Side-chain swaps in a minibinder against a HAD hydrolase-like protein

The target is a HAD hydrolase-like protein from Shimazuella alba.

Target sequence: MRKSGLSLRSSVFENFQDIMDSIHQHRYRLVRGARKLLETVRDQRHPMILYTRGDQQIQENIIHQTKISTFFQKIYITKRKTSSHLQQILDEMNFDPTQSWMIGDEILTDVNHALECGMNVMRVWGYHNYEPAELPASPKIINVLFLNHLMPHFSLLQKETMSIKSNVFRRERRDFP

Starting binder: MTADELLGEFAKVMERYEPETSAEIIERFLRAVAGDTDPGVVYAARTLRRSLAALREEIRRMQ

In silico complex, binder last:
């Protein structure tokens, strides 16, 4: 089968270029209560890391726009989350998993990977649109609908890894289409 | 530019970006060229609809 040599009008490629330009101009805001959560954990002097899946440039732009980088001792942006990668992060940071907490929402990654590494989990699920996986039965899980519901539980934080999943970054389309 | 060259650019997009972002980019392009009868556009759009279906299935499996 021959490759197609079909010519395209310049407007077709211009449509593609306009789309690519616009994806880097998205405005991002924090979910309600996210900054207060970060401030509360920082004020309790718990070390925090940000562990998020996504494109390096897009995630860096989110972090820049929301001005949260100074809360985290280190930021890990990865294209793929695995429990072995989470274990590597714990090792690099010299965090004791049994005294560390994952704050996230996805059962198959955030919850399951943290439990596999021996961590505790604060799951926030009210922002998740679809989750077919069953939540494990574990005393290590605090399961709440929204971020501000975590505030009474912060006395449980000891020597902390705090992994805040990207869902604390509310992705918004442009104010106007 | 040719349809195959445009599809090459979309291949680079799918390599660089997560499936959700790649799907968004393809969806927006397909909307922008909806109804265009140019043979190059029809060919590219058909190919991209197949890519979009594969991306949507991958996204479903990741959840």
């Amino acid at each position: 089968m021959r490759k197609s040599g079909l010519s395209l009008r310049s407007s077709v490629f211009e449509n593609f270029q306009d789309i690519m330009d616009s994806i880097h101009q998205h405005r991002y805001r924090l979910v309600r209560g996210a900054r207060k959560l970060l401030e509360t954990v920082r004020d309790q002097r718990h070390p925090m890391i940000l562990y998020t899946r996504g494109d390096q440039q897009i995630q860096e732009n989110i972090i820049h726009q929301t001005k949260i980088s100074t809360f985290f001792q280190k930021i890990y942006i990865t294209k793929r989350k695995t429990s072995s990668h989470l274990q590597q992060i714990l090792d690099e940071m010299n965090f004791d998993p049994t005294q560390s907490w994952m704050i996230g929402d996805e059962i198959l990654t955030d919850v399951n990977h943290a439990l596999e590494c021996g961590m505790n989990v604060m799951r926030v699920w009210g922002y998740h649109n679809y989750e077919p996986a069953e939540l494990p039965a574990s005393p290590k899980i605090i399961n709440v609908l929204f971020l501000n519901h975590l505030m009474p539980h912060f006395s449980l934080l000891q020597k902390e890894t705090m992994s805040i999943k990207s869902n604390v970054f509310r992705r918004e389309r442009r104010d106007f289409p | 530019m040719t349809a195959d060259e445009l599809l090459g650019e979309f291949a680079k997009v799918m390599e660089r970006y997560e499936p959700e972002t790649s799907a968004e980019i393809i969806e927006r392009f397909l909307r922008a060229v909806a109804g265009d009868t140019d043979p190059g556009v029809v060919y590219a759009a058909r190919t991209l609809r197949r890519s979009l279906a594969a991306l949507r299935e991958e996204i479903r499996r990741m959840q």

None of these binders has been made or tested, so every structure and binding effect here is a computed prediction.

1. The first swap is Ala32→Gly in the binder's second helix, where alanine rests against target Asn15. For this design, predicted binding to the target is steady. Glycine only grazes Asn15, which suggests that the methyl group's contact is worth little. The starting binder remains the running best.

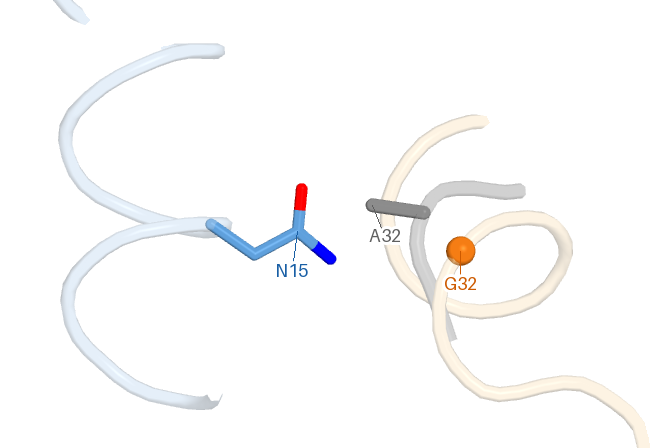
Ala32→Gly beside target Asn15, with the old side chain in gray, the new residue in orange and the target in blue. Here and below, any dashes link polar atoms that lie close in one sampled model; the discussion ignores those that don't recur across predictions.

2. Ala3→Ser changes a first-helix residue that shares a backbone hydrogen bond with target Leu6 and touches target Leu8. The swap is likely neutral for binding, relative to the running best. Serine keeps both contacts and adds a hydrogen bond to the backbone of target Leu6, perhaps only replacing one that water would supply. Ala3 stays.

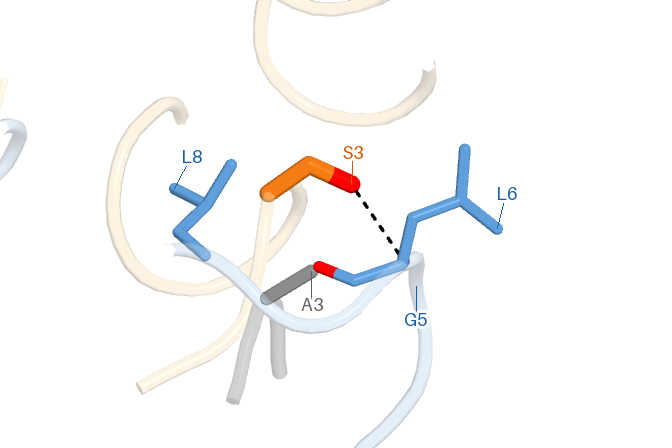
Ala3→Ser with target Gly5, Leu6 and Leu8.

3. This design combines Tyr17→Ile, Glu20→Gln and Phe29→Met. Binder Tyr17, in the loop after the first helix, lies against target Met20, Ile23, Asp55 and Ile58 and hydrogen-bonds to His24. In the second helix, Glu20 pairs with target Arg53, and Phe29 covers target Val12 and Phe16. After these swaps, the binder is expected to lose affinity relative to the running best. It can no longer be placed reliably on the target. Removing two aromatic rings and a salt bridge is a plausible cause, but their effects cannot be separated. None of the swaps is kept.

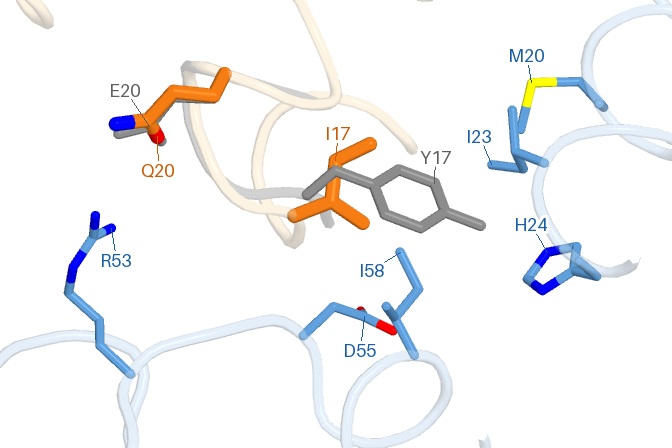
Tyr17→Ile and Glu20→Gln laid onto the earlier pose, with target Met20, Ile23, His24, Arg53, Asp55 and Ile58.

4. Tyr43→His alters a third-helix residue that leans on target Ser4. Basically, the swap moves predicted binding nowhere. The modelled placement is too uncertain to say what histidine touches, so the contacts cannot explain the tie. Tyr43 stays.

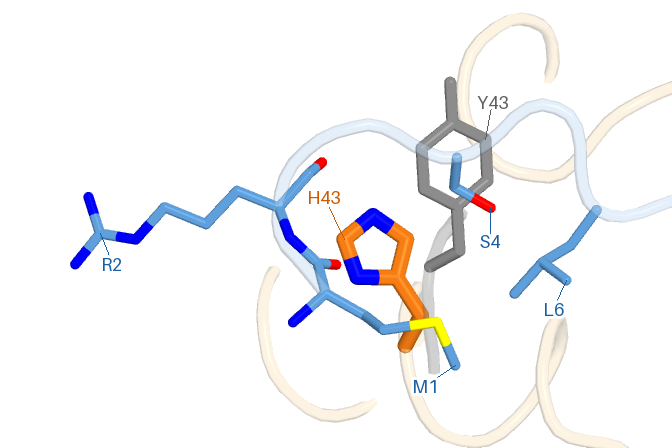
Tyr43→His with target Met1, Arg2, Ser4 and Leu6.

5. Glu18→Ile replaces a binder loop residue that lies along target Arg53 and Gly54 and forms a salt bridge with that arginine. The predicted effect on binding: a large improvement. Isoleucine sits against target Gly54, Asp55 and Lys79, and its backbone hydrogen-bonds to Asp55. Binder Thr21 also gains a hydrogen bond to that aspartate, while binder Arg16 loses its salt bridge to it. A sizeable aliphatic side chain probably seats the loop better, outweighing the lost charge pairs, which often contribute little when exposed to water. This design becomes the running best.

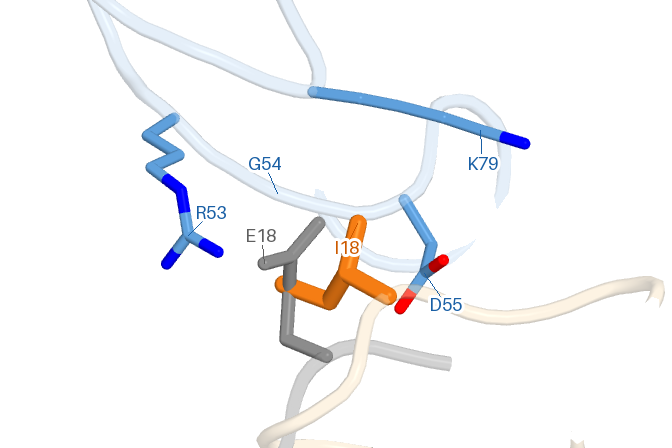
Glu18→Ile with target Arg53, Gly54, Asp55 and Lys79.

6. Phe10→Glu changes a first-helix residue whose ring meets target Phe16. As a variant of the running best, this is predicted to be a far weaker binder, and no dependable bound arrangement emerges. Target Phe16 is also flanked by binder Leu6, Val13 and Phe29, so the likely problem is trading a ring for a charge in a greasy cluster, where a carboxylate is poorly repaid for shedding its water. Phe10 stays.

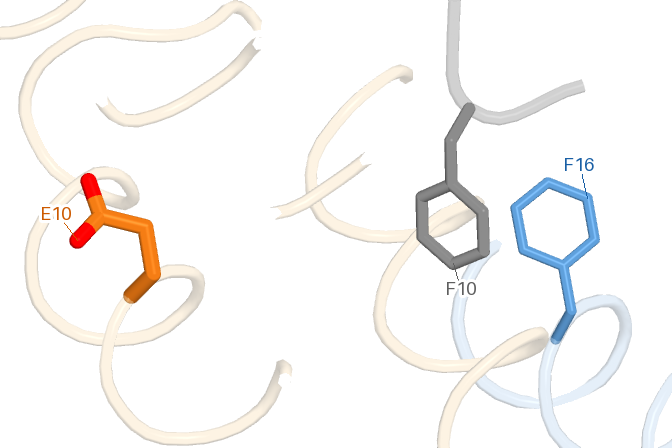
Phe10→Glu laid onto the earlier pose, with target Phe16.

7. Ala3→Ile, Glu9→Val and Ile18→His come together. In the first helix, Ala3 contacts target Leu6 and Leu8 and Glu9 touches target Phe16, while Ile18 holds the loop against target Gly54, Asp55 and Lys79. For this combination, computed binding is much lower. The complex is too uncertain to read contacts from. Histidine may suit the loop poorly, or the two beta-branched residues may strain the helix, but no single swap can be blamed. All three are dropped.

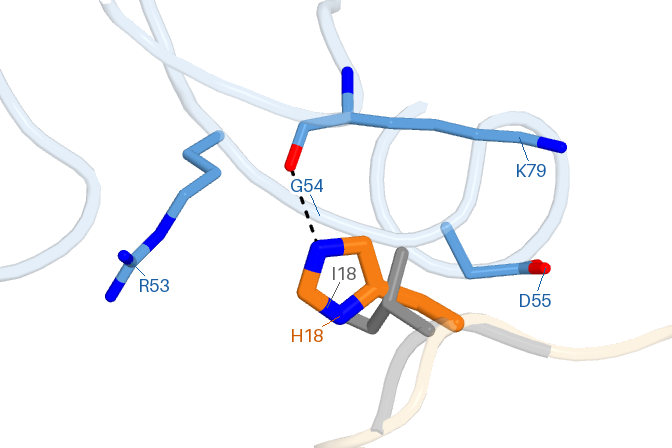
Ile18→His with target Arg53, Gly54, Asp55 and Lys79.

8. Ala54→Gly falls in the binder's third helix, at a position with no lasting contact with the target. Relative to the running best, the swap is likely beneficial for binding. Glycine makes no consistent contact either, and it usually destabilizes helices, so the gain has no evident explanation at the interface. The swap joins Glu18→Ile in the running best.

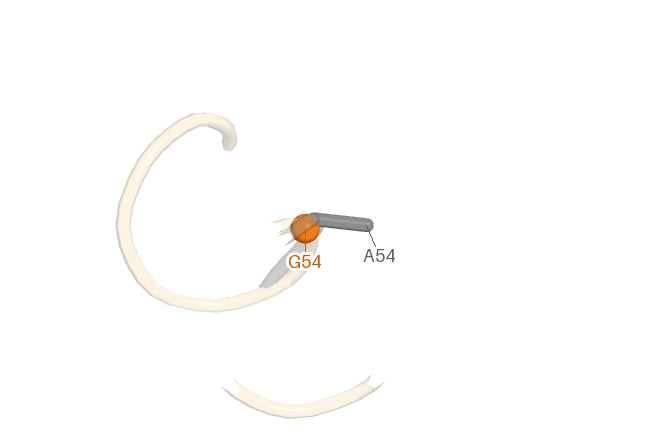
Ala54→Gly in the binder, with no target residue near enough to draw.

9. The swaps here are Arg16→Lys, Glu24→Tyr and Thr47→Val, one in each helix. Binder Arg16 hydrogen-bonds to target Gln57 and, through its backbone, to target Lys79. Glu24 pairs with target Arg174, and Thr47 has no regular partner on the target. After the swaps, the binder shows a predicted gain in affinity. Lys16 keeps only the backbone bond, Val47 stays off the interface, and binder Tyr17 loses its hydrogen bond to target His24. Tyr24 spreads across target Ile23, His26 and Phe176 and hydrogen-bonds to His26. A ring with a polar tip should suit that mixed surface, although its contribution is not isolated. All three swaps carry forward.

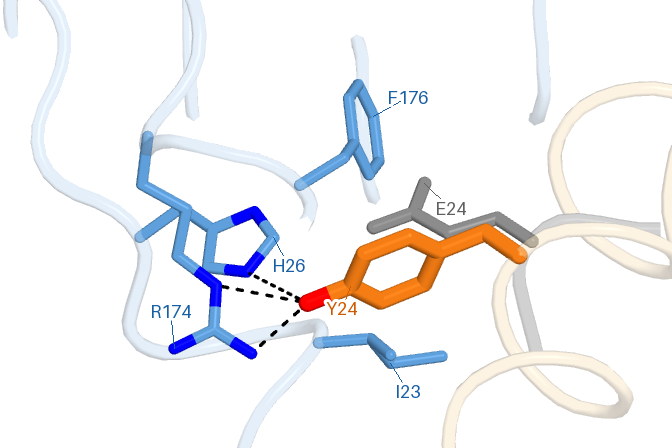
Glu24→Tyr with target Ile23, His26, Arg174 and Phe176.

10. Ile18→Leu moves the branch point of the loop side chain that contacts target Gly54, Asp55 and Lys79. Basically, this leaves modelled binding where it is. Leucine keeps those contacts and the backbone bond to Asp55, and also reaches target Arg53, while binder Tyr17 regains its bond to target His24. The site appears to accept either shape at this size, with no clear return from the extra contacts. Ile18 stays.

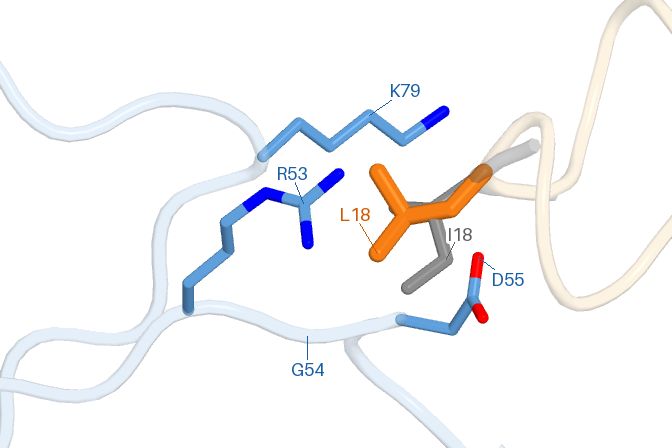
Ile18→Leu with target Arg53, Gly54, Asp55 and Lys79.

11. Ile18→Val takes one carbon off the same side chain, next to target Gly54, Asp55 and Lys79. The effect on binding: probable impairment. Valine has the same partners and the same backbone bond, although binder Arg28 loses its hydrogen bond to target Ser22. The local contacts do not explain the drop, but since isoleucine and leucine tie, valine may simply fill the space less well. The running best keeps Ile18.

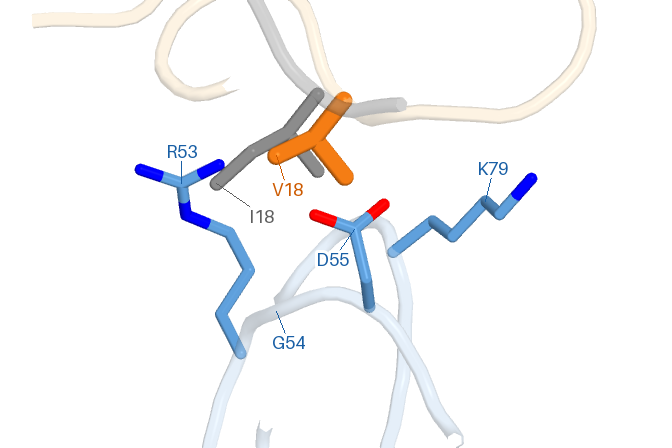
Ile18→Val with target Arg53, Gly54, Asp55 and Lys79.

12. Met1→Lys changes the binder's first residue, which touches target Phe13 and bonds backbone to backbone with target Leu8. This variant is predicted to bind about as well as the running best. Lysine preserves both interactions, presumably because its methylene chain can stand in for methionine and the backbone bond needs no particular side chain. Met1 stays.

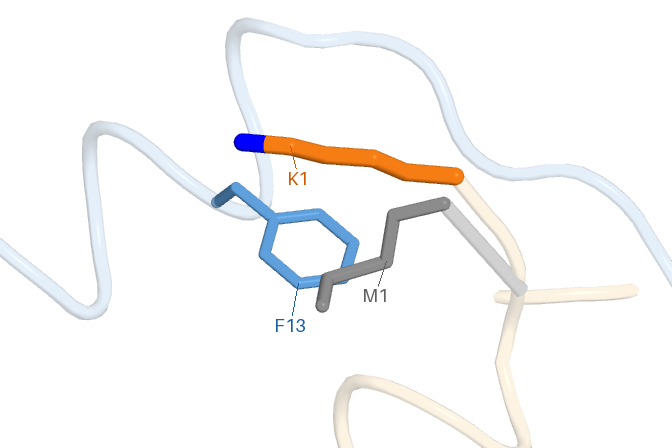
Met1→Lys with target Phe13.

13. Gly40→Asp puts a charge in the third helix, where glycine only skims target Leu6, Ser7 and Leu8. For this swap, computed binding holds steady. Aspartate likewise just brushes the target's N-terminal stretch. Elsewhere, binder Ala3 loses its contacts with target Leu6 and Leu8, and binder Phe29 picks up target Asn15. This edge of the interface seems able to rearrange at little cost. The swap is not kept.

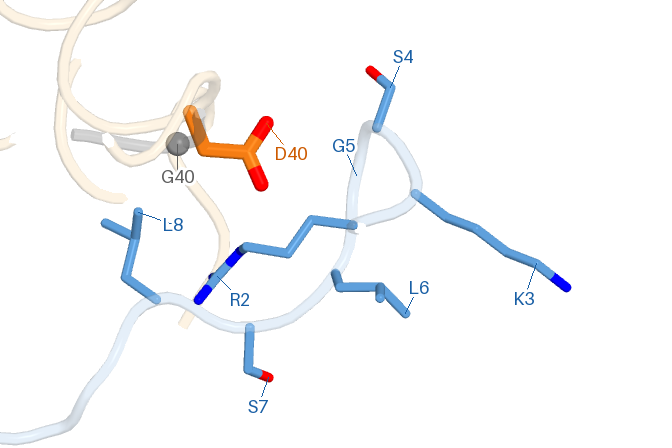
Gly40→Asp with the target stretch from Arg2 to Leu8.

14. Ala3→Gly removes the methyl group from the residue that touches target Leu8 and bonds to the backbone of target Leu6. It is likely neutral for binding, compared with the running best. Glycine gives up the Leu8 contact but keeps the Leu6 bond, and both it and binder Asp4 gain backbone bonds to target Ser4. Together with the serine result, this suggests that small residues are interchangeable here. Ala3 stays.

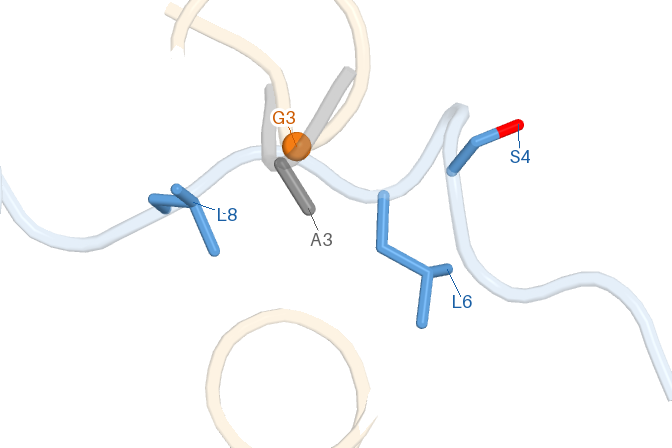
Ala3→Gly with target Ser4, Leu6 and Leu8.

15. Asp38→Tyr sits in the loop between the binder's second and third helices, where aspartate forms a salt bridge with target Arg9. After this swap, the binder is expected to show a large loss in affinity. Its position on the target becomes uncertain. Binder Asp36 pairs with the same arginine in the running best but apparently cannot compensate. The cause could be the missing charge, the bulk of the ring or a change in loop shape. Asp38 stays.

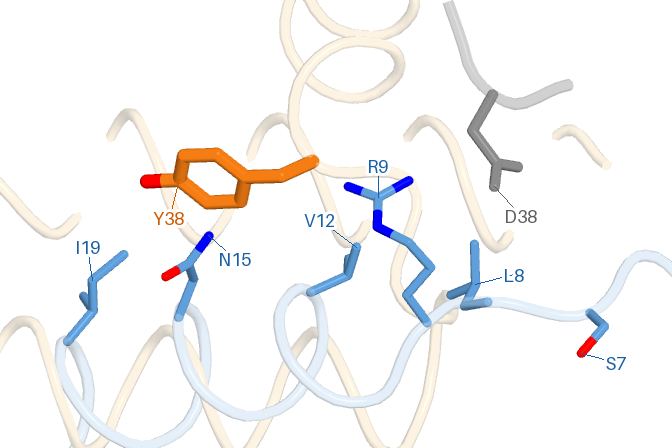
Asp38→Tyr laid onto the earlier pose, with target Ser7, Leu8, Arg9, Val12, Asn15 and Ile19.

16. This design carries Asp4→Asn, Arg31→Val and Val41→Phe. Asp4, in the first helix, touches target Ser4 and bonds to its backbone. Arg31, in the second, has no stable target contact, and Val41, in the third, rests on target Val12. Basically, the set pushes predicted binding downward. Asn4 stays with target Ser4 and Val31 stays clear of the target, but Phe41 loses the Val12 contact and only grazes target Leu8. Binder Arg28 also loses its bond to target Ser22. The ring may be too large for valine's place, though the other swaps could contribute. None is kept.

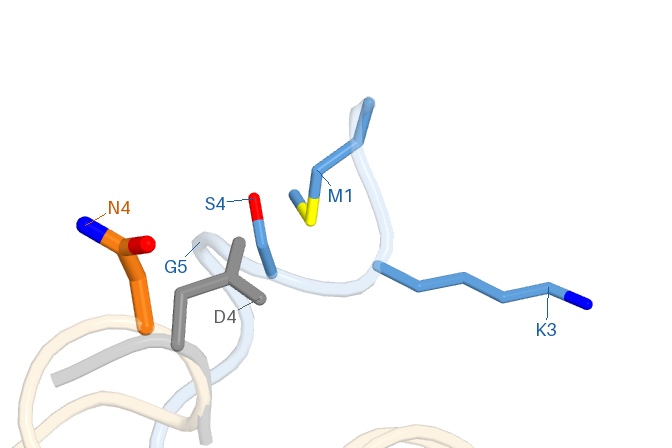
Asp4→Asn with target Met1, Lys3, Ser4 and Gly5.

17. Tyr17→Asp changes the loop residue that spans target Met20, Ile23, Asp55 and Ile58. The effect on binding: probable impairment, and a severe one. Aspartate retains only the contact with target Asp55, bringing two negative charges together. Binder Ile18 also stops packing against Asp55, and binder Arg28 loses its bond to target Ser22. Lost hydrophobic burial and charge repulsion probably add up. Tyr17 stays.

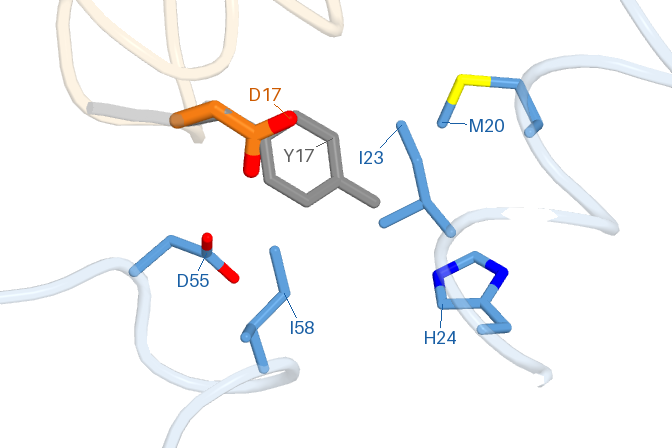
Tyr17→Asp with target Met20, Ile23, His24, Asp55 and Ile58.

18. Met1→Phe puts a ring at the binder's N-terminus, where methionine meets target Phe13 and shares a backbone bond with target Leu8. As a variant of the running best, this is modelled as an equally effective binder. Phenylalanine keeps both interactions and also leans on Leu8, but a chain end may be too mobile to profit from the extra surface. Met1 stays.

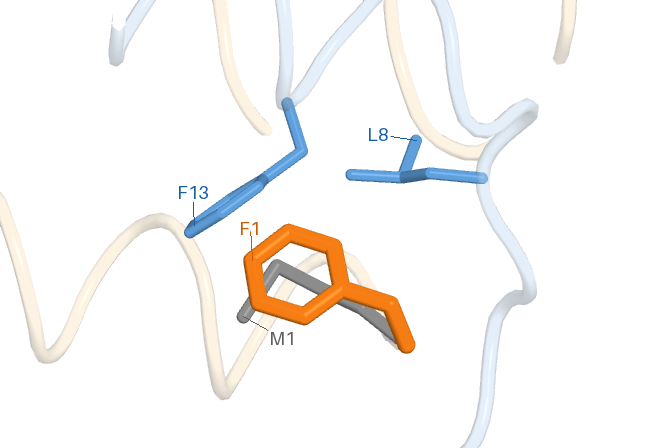
Met1→Phe with target Leu8 and Phe13.

The best design overall is design 9, which carries Arg16→Lys, Glu18→Ile, Glu24→Tyr, Thr47→Val and Ala54→Gly. It is predicted to bind far better than the starting binder, and its interface is modelled with confidence.

Final binder: MTADELLGEFAKVMEKYIPETSAYIIERFLRAVAGDTDPGVVYAARVLRRSLAGLREEIRRMQ

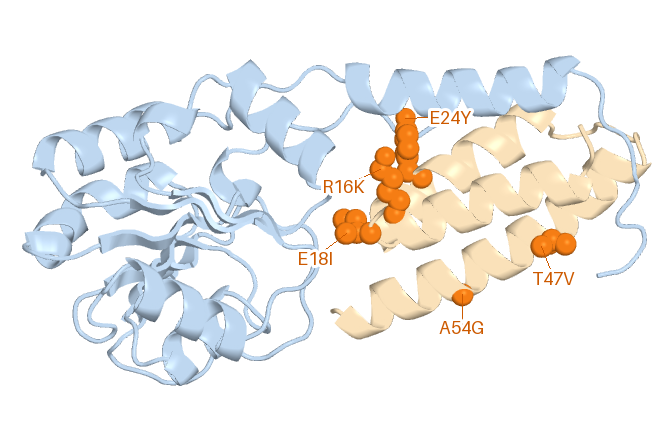
The whole final complex, with the target in pale blue, the binder in pale orange and the side chains that differ from the start as orange spheres.

The predictions favor a binder that covers the target's helical face at Val12, Phe16, Ile19, Met20 and Ile23 with hydrophobic side chains. Binder Leu6, Phe10, Val13, Tyr17, Ile25, Phe29 and Val41 do this job, with the most direct evidence for the rings at positions 10 and 17. Binder position 18 does best with an aliphatic residue the size of isoleucine or leucine, set against target Gly54, Asp55 and Lys79. Tyrosine at binder position 24 extends the interface to target His26 and Phe176, though its support comes from a combined swap. Glycine at binder position 54 is also favored, for reasons the contacts do not reveal.

Around that core, the predictions favor keeping binder Asp38 opposite target Arg9. They argue against acidic residues at binder positions 10 and 17, glutamate or valine at 18 and tyrosine at 38, and more tentatively against a large ring at 41. The single swaps at binder positions 1, 3, 32, 40 and 43 leave predicted binding about level, so an added contact at the rim should not be taken as a gain by itself.